Designing a minibinder for a bacterial DUF4258 domain-containing protein

A surface that mixes charged and oily side chains poses a chemical problem: a binder must cover the oily parts without stranding a charge or facing it with one of the same sign. The target here, a bacterial DUF4258 domain-containing protein, has such a surface. Every structure and binding effect below is computed, and none is measured.

Target sequence: MVVRFHPHAREKMAERGATEDEVSASVKQGERFPARFGRSGFRRNFPFDREWRGKHYKSKQVETYAVREGDEWLVITVITRYF

Starting binder, 94 residues: DRDEAFEEADRLFDFFFSASEADDEELARILRENGIGMNPEQFFRYARRILRRMLREASSEGDDEDSRYLLVLASTSLDMLDDLERRYRRYFLQ

A model of the two together, with the target as the first chain:
Amino acid sequence: MVVRFHPHAREKMAERGATEDEVSASVKQGERFPARFGRSGFRRNFPFDREWRGKHYKSKQVETYAVREGDEWLVITVITRYF
Amino acid sequence: DRDEAFEEADRLFDFFFSASEADDEELARILRENGIGMNPEQFFRYARRILRRMLREASSEGDDEDSRYLLVLASTSLDMLDDLERRYRRYFLQ
């Protein structure tokens, strides 16, 4: 299974602290949920236990929105939550 | 142009996502601070019109990555907008 990234998705990943490995893992091994118009969301929590923007958090959730293209997923955007 | 559409779609998506995570008190603040001459109902209608236009244009321009990007952001933003409007009506119109 191949996961590809839209250029704007990479911008959001950088802004929100999500790595390609984390996003790929959310798509491959995360909880999948449906979105309107046949799109898909993927959600997975990761141990984090370090600082993000000056605050310490134990965990990070990566939520990925992607479109299926044959046997591939094109990542459109990501959301991160720190807790 | 296409870059402006991406920026507007990202801005609207981020706004509705932030609002969707806010509690009722913070939501009231966010809606108030959107106040560039629009009340919340005017804003919901305006945003819905923009998002629907984006969906139509993205659907009609083919099946490239940029069109799929706009389609995902606009459709997801519409879902969040619908949910936010229902929440607003319960909170502010009781």

Each variant is built on, and compared with, the best design so far, called the incumbent. Replacements are always in the binder. The starting design has no reliable pose, so its residues have no assignable contacts.

Problem: How does E65D+Y69F+L73Y, all in the binder's fourth helix, compare with the incumbent in affinity?

Solution: It is predicted to fall short. Shortening an acid, removing a hydroxyl and adding a ring leave the pose unresolved.

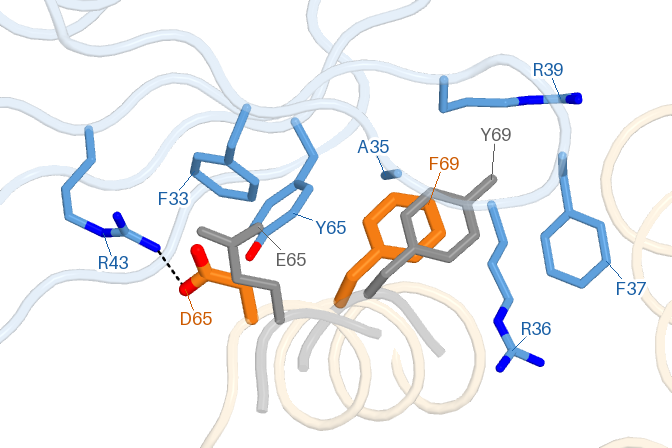
Y69F and E65D with target Phe37, Arg39 and Tyr65; in close-ups, old side chains are gray, new ones orange and target residues blue. Throughout, dashed lines are the polar contacts of just the one model drawn; a bond that most other predictions lack is treated as absent in the text.

Problem: Would E21Y+V72Y+D79W, which puts aromatic rings on the first and fourth helices, leave binding unaffected?

Solution: No, predicted binding drops. Large rings can bury much surface, but these yield no dependable pose.

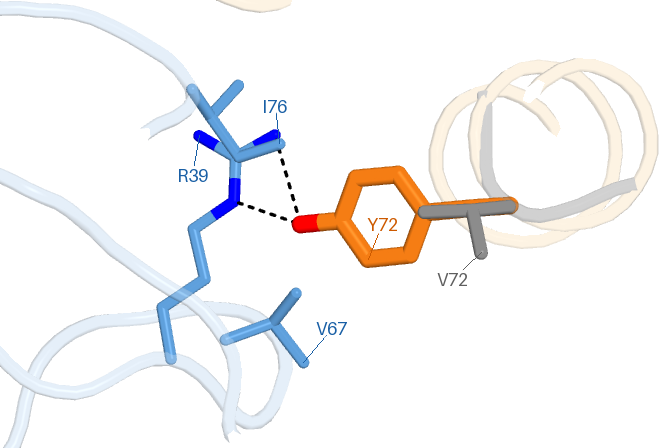
V72Y with target Arg39, Val67 and Ile76.

Problem: Does R68K+S75D+D79E, adding negative charge to the fourth helix, make a better or a worse binder?

Solution: Neither; it is predicted to stay comparable. Its placement remains uncertain, and the incumbent stays.

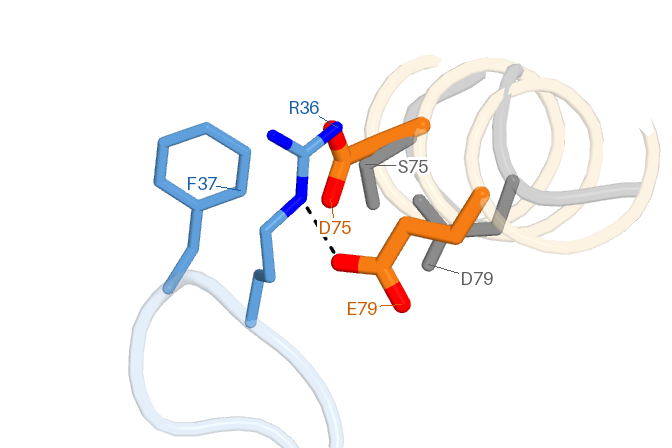
S75D and D79E with target Arg36 and Phe37.

Problem: What consequence does F13Y+E21Q+D79N, adding a hydroxyl and turning two acids into amides, have for binding?

Solution: Modelled binding weakens, with no settled pose to explain why.

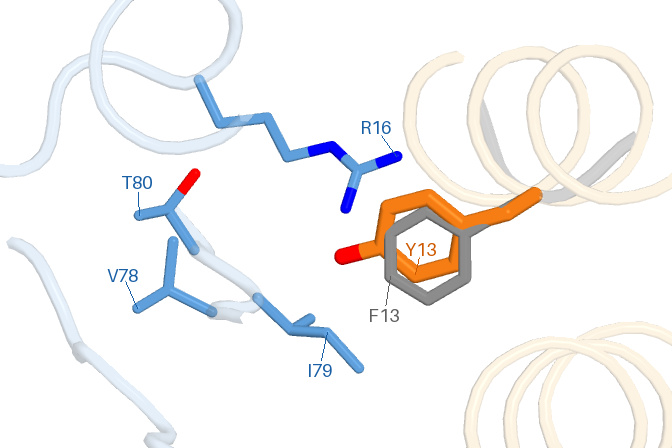
F13Y with target Arg16, Ile79 and Thr80.

Problem: Does D10E+E65Q+D82Y, which lengthens one acid and removes two others, gain or lose affinity?

Solution: It loses predicted affinity, and no contacts can be trusted.

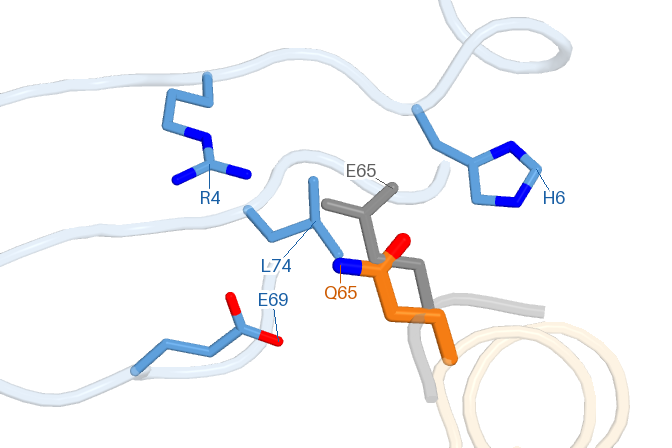
E65Q with target Arg4, His6, Glu69 and Leu74.

Problem: Would you regret ordering E65Q+R68Y+S75F, which makes the fourth helix less charged and more aromatic?

Solution: Probably, since binding is expected to worsen. The binder still finds no clear position.

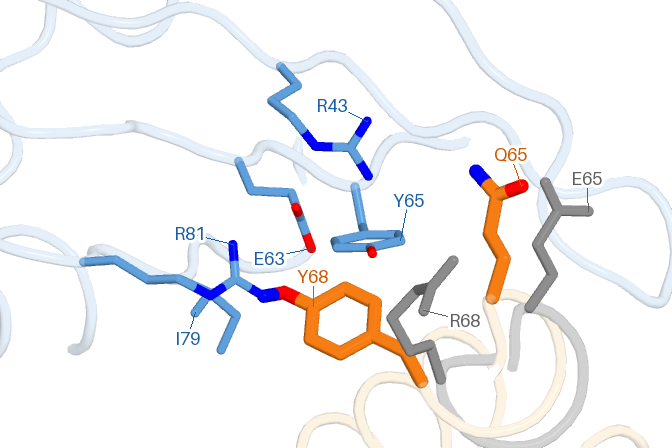
E65Q and R68Y with target Arg43, Tyr65 and Arg81.

Problem: How does D66G+R68V+S75R, again on the fourth helix, measure up to the incumbent?

Solution: Its computed affinity is lower. Glycine and valine suit helices poorly, though without a firm pose that explanation is a guess.

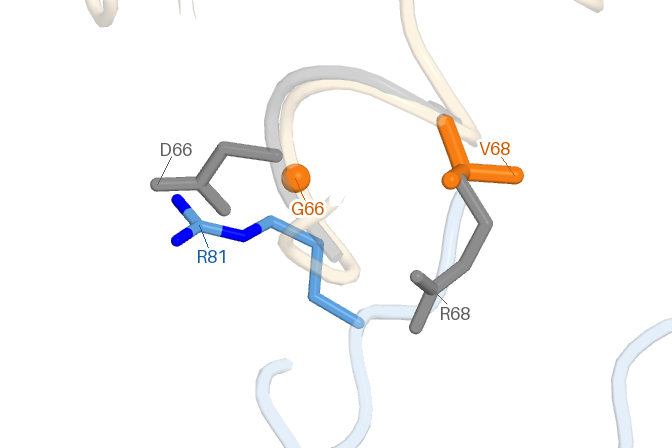
R68V and D66G with target Arg81.

Problem: Is it true that F17Y+Y69F+L71V, three conservative replacements, leaves binding unaffected?

Solution: Yes, essentially, in the prediction. A pose does emerge, with binder Tyr17 against target Ile79, binder Phe69 against target His6, His8 and Ile76, and binder Val71 making no lasting contact. The replacements are not kept.

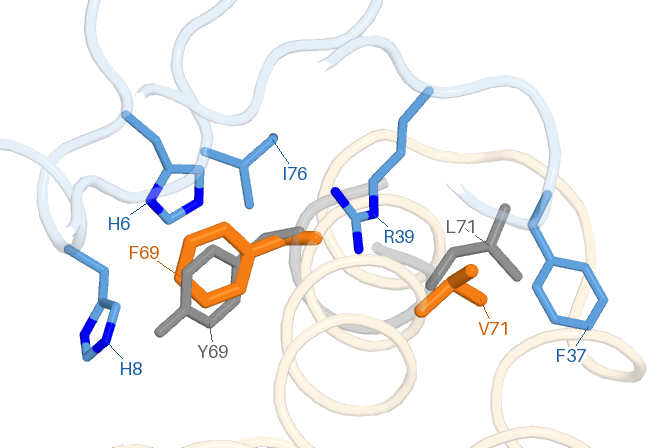
Y69F and L71V with target His6, His8, Phe37 and Ile76.

Problem: Is the binder better or worse with D14Y+Y69Q+D79Y, which trades two acids for rings and a ring for an amide?

Solution: Worse, by prediction, and its pose is undetermined.

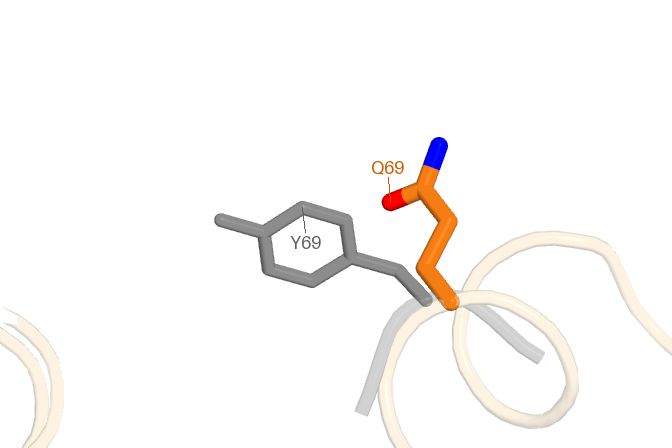
Y69Q, with no target residue near enough to be drawn.

Problem: What does F13D+E21V+E65D do to binding? It moves an acid along the first helix and shortens one on the fourth.

Solution: Predicted binding becomes far stronger, and this variant becomes the incumbent. Binder Asp13 forms a salt bridge with target Arg16, and binder Val21 rests on target Trp52. Binder Asp65 sits near a like charge, target Glu69. Pairing an acid with arginine plausibly anchors the first helix, but no replacement can be credited alone.

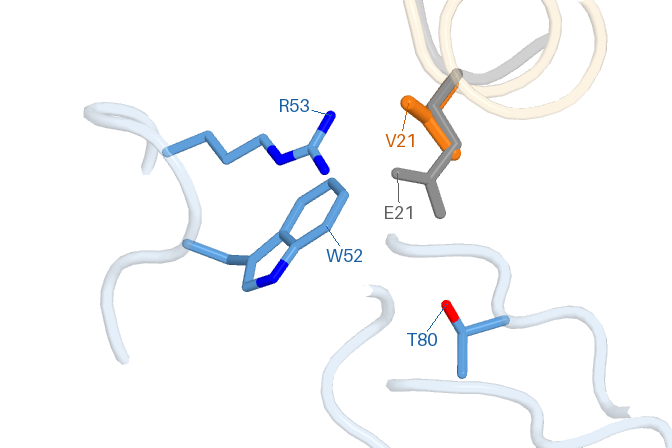
E21V with target Trp52, Arg53 and Thr80.

Problem: Does F17Y+L55R gain or lose affinity? Binder Phe17 lies against target Arg16, Trp52, Ile79 and Thr80, while binder Leu55, on the third helix, touches target Phe37.

Solution: It loses affinity in the model. Binder Tyr17 hydrogen-bonds to target Thr80, including its backbone, but leaves Trp52, and binder Arg55 only grazes target Phe37. The pose shifts, separating binder Val21, Asp23 and Leu71 from target Trp52, Lys55 and Phe37, respectively. These losses may outweigh the new bonds.

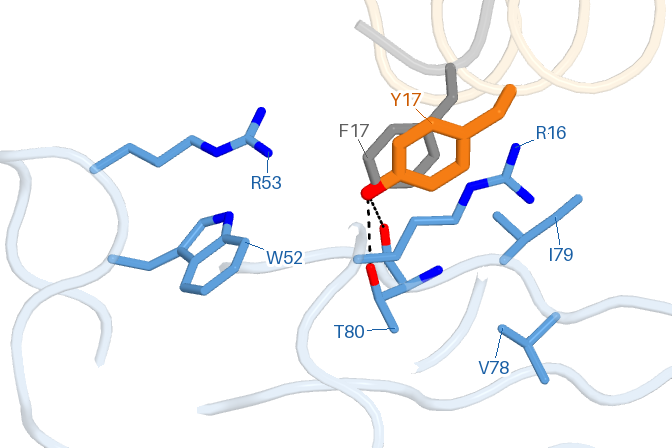
F17Y with target Arg16, Trp52, Ile79 and Thr80.

Problem: Would F17Y+S18A+V21G be an order to regret? Binder Phe17 and Val21 both touch target Trp52, whereas binder Ser18 has no steady partner.

Solution: Probably; computed binding gets worse. Binder Tyr17 again hydrogen-bonds to target Thr80, but binder Ala18 and Gly21 hold nothing. Contact with target Trp52 and the salt bridge to target Lys55 disappear, apparently without enough compensation, and glycine may also loosen the helix.

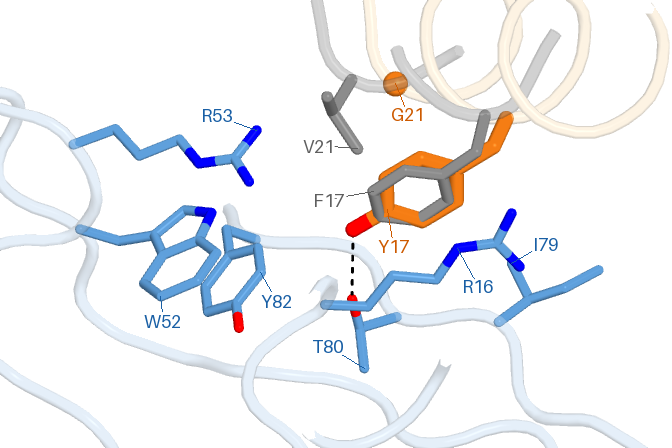
F17Y and V21G with target Arg16, Trp52 and Thr80.

Problem: How does F17Y+L55R+S75E compare with the incumbent? Binder Phe17 has the contacts just described, and binder Leu55 and Ser75 both lean on target Phe37.

Solution: It is predicted to outperform the incumbent by a wide margin, and takes its place. Binder Glu75 keeps the Phe37 contact and forms a salt bridge with target Arg39. Binder Tyr17 hydrogen-bonds to target Thr80, binder Arg55 lies on target Phe37, and binder Phe6 and Asp10 engage target His8.

Only S75E separates this variant from F17Y+L55R, so it makes the difference in this setting, even though the Trp52 and Lys55 contacts are again lost. Glutamate probably has the length to cross the ring and reach the arginine. The shorter aspartate brought no gain earlier, although in different company.

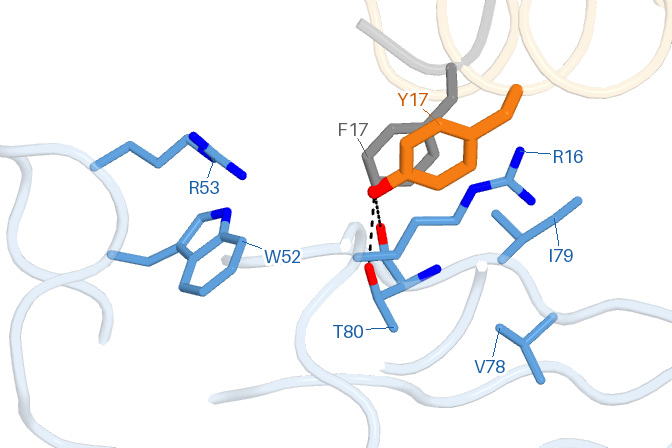
F17Y with target Arg16, Trp52, Ile79 and Thr80.

Problem: Would F6I+D13N+L73Q leave binding unchanged? Binder Phe6 touches target His6 and His8. Binder Asp13 pairs with target Lys12 and Arg16 and hydrogen-bonds to target Thr77, and binder Leu73 covers target Ile76 and Thr77.

Solution: No, predicted binding drops sharply. Binder Ile6 retains only target His8, Asn13 offers target Arg16 a hydrogen bond instead of a salt bridge, and Gln73 hydrogen-bonds to target Thr77 but abandons Ile76. Lost charge pairing and lost packing could both contribute.

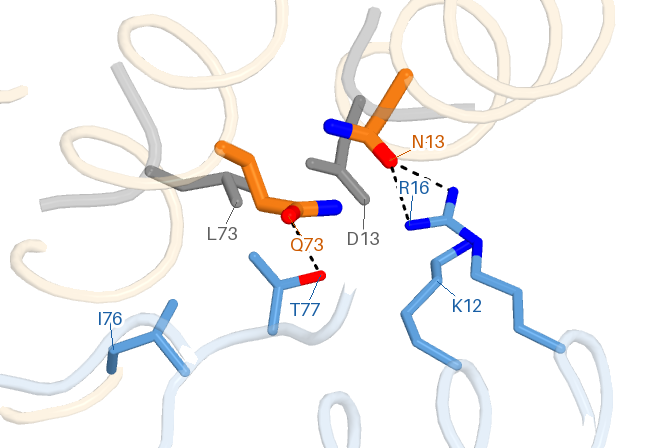
D13N and L73Q with target Lys12, Arg16, Ile76 and Thr77.

Problem: Does R52E+T76V make a better or a worse binder? Binder Arg52, on the third helix, is near the like charge of target Arg36, and binder Thr76 lies against target Tyr65.

Solution: A better binder, as modelled, and the new incumbent. Binder Glu52 has no steady partner, so any benefit there likely comes from removing repulsion. Binder Val76 swaps a hydroxyl for a methyl against target Tyr65, which binder Met80 now also touches. A more oily surface should suit that ring, but the two effects cannot be separated.

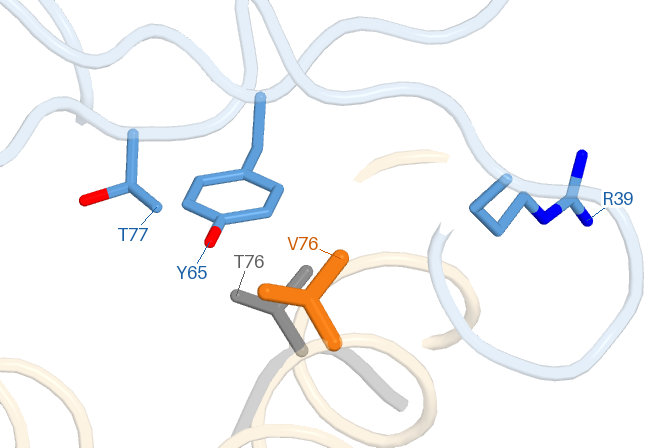
T76V with target Arg39, Tyr65 and Thr77.

Problem: What follows for binding from L71A+D82E? Binder Leu71 just brushes target Arg39, and binder Asp82 forms a salt bridge with target Arg36.

Solution: Binding is predicted to become much weaker. Binder Ala71 makes no lasting contact, yet binder Glu82 keeps the bridge. Packing on target Lys12 and Leu74 slips elsewhere, but the contacts do not explain so large a decline.

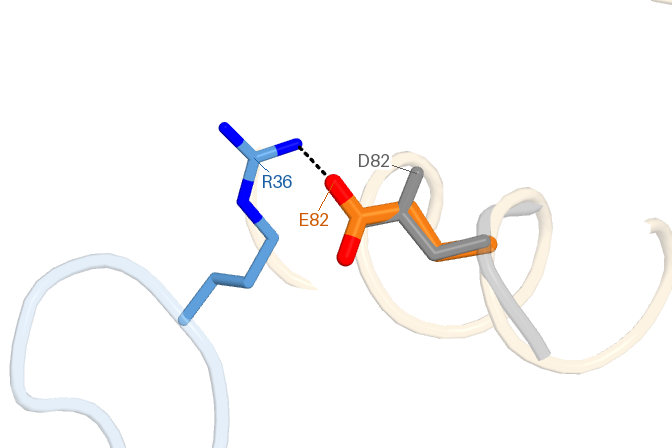
D82E with target Arg36.

Problem: Is affinity gained or lost with D14Y+D65Q+D82Y? Binder Asp14 pairs with target Lys12 and Arg16, Asp65 with target Arg4, and Asp82 with target Arg36. The first two also face like charges, target Glu15 and Glu69, and Asp65 touches target Leu74.

Solution: Much predicted affinity is lost. Binder Tyr14 scarcely reaches target Glu15 and Arg16, Gln65 lies on target His6 and Leu74, and Tyr82 on target Arg36. The salt bridges at these positions are gone, and together they seem worth more than relief from the neighbouring acids.

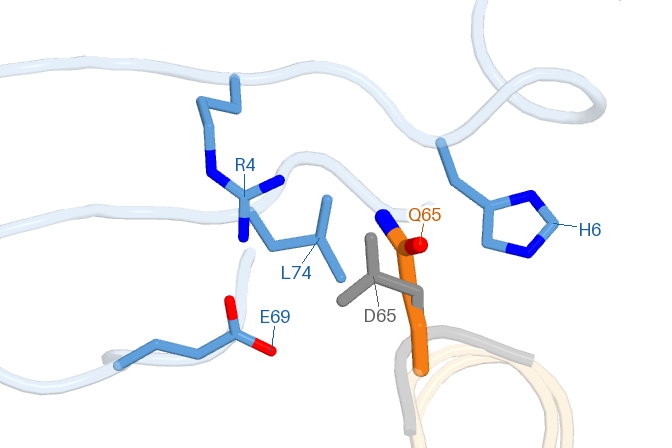
D65Q with target Arg4, His6, Glu69 and Leu74.

Problem: Would you regret ordering D13P+E75T+L78K? Binder Asp13 engages target Lys12, Arg16 and Thr77, Glu75 pairs with target Arg39, and both Glu75 and Leu78 rest on target Phe37.

Solution: Very probably, as binding is expected to be far worse and the pose is no longer reliable. Removing both acids, putting proline in a helix and charging an oily contact could each do harm.

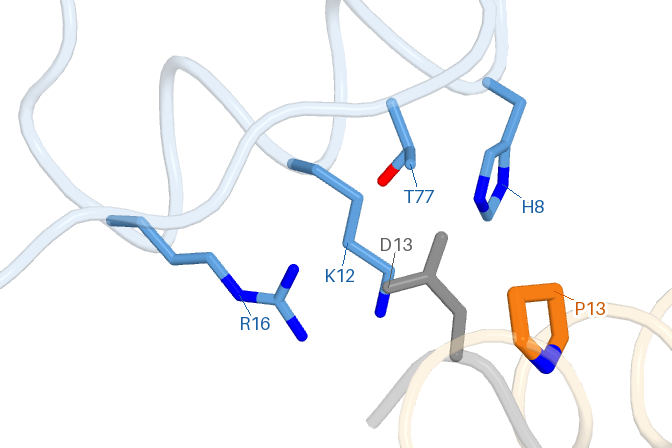
D13P with target His8, Lys12, Arg16 and Thr77.

The best design overall carries F13D+F17Y+E21V+R52E+L55R+E65D+S75E+T76V. It has a confidently modelled interface and is predicted to bind far better than the start.

Final sequence: DRDEAFEEADRLDDFFYSASVADDEELARILRENGIGMNPEQFFRYARRILERMRREASSEGDDDDSRYLLVLAEVSLDMLDDLERRYRRYFLQ

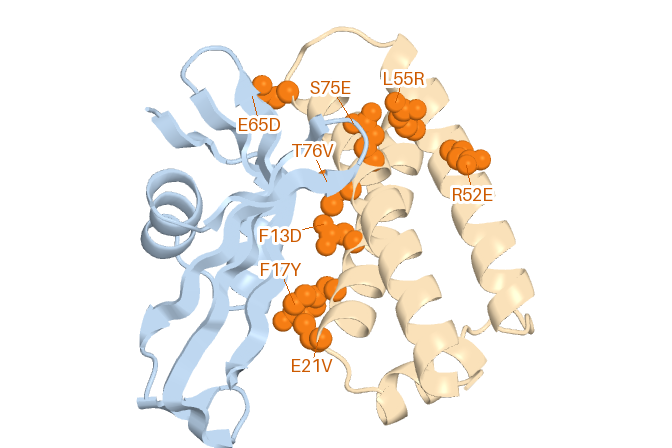
The final complex, with the target pale blue, the binder pale orange and side chains that differ from the start as orange spheres.

The predictions favor a binder that meets this target's basic residues with acids. On the binder's first helix, Asp10, Asp13 and Asp14 face target Lys12 and Arg16. On its fourth, Asp65, Glu75 and Asp82 pair with target Arg4, Arg39 and Arg36, respectively. Glutamate at 75 has the most direct support, while other preferences rest on grouped replacements or modelled contacts.

Between those charges, the models favor aromatic and aliphatic side chains: binder Phe6 and Tyr69 on target His6 and His8, binder Val72 and Leu73 on target Ile76, binder Val76 and Met80 on target Tyr65, and binder Leu78 on target Phe37. Binder Tyr17 packs on target Ile79 and hydrogen-bonds to Thr80, but appears in an improved design only alongside Glu75. Contact with target Trp52 seems dispensable once these are in place.

The predictions argue against neutralizing the paired acids, making the oily contacts polar, adding positive charge near target Arg36, and putting glycine or proline in the helices. They also counsel care with mild-looking changes, since shrinking binder Leu71 while lengthening Asp82 carries a large computed cost.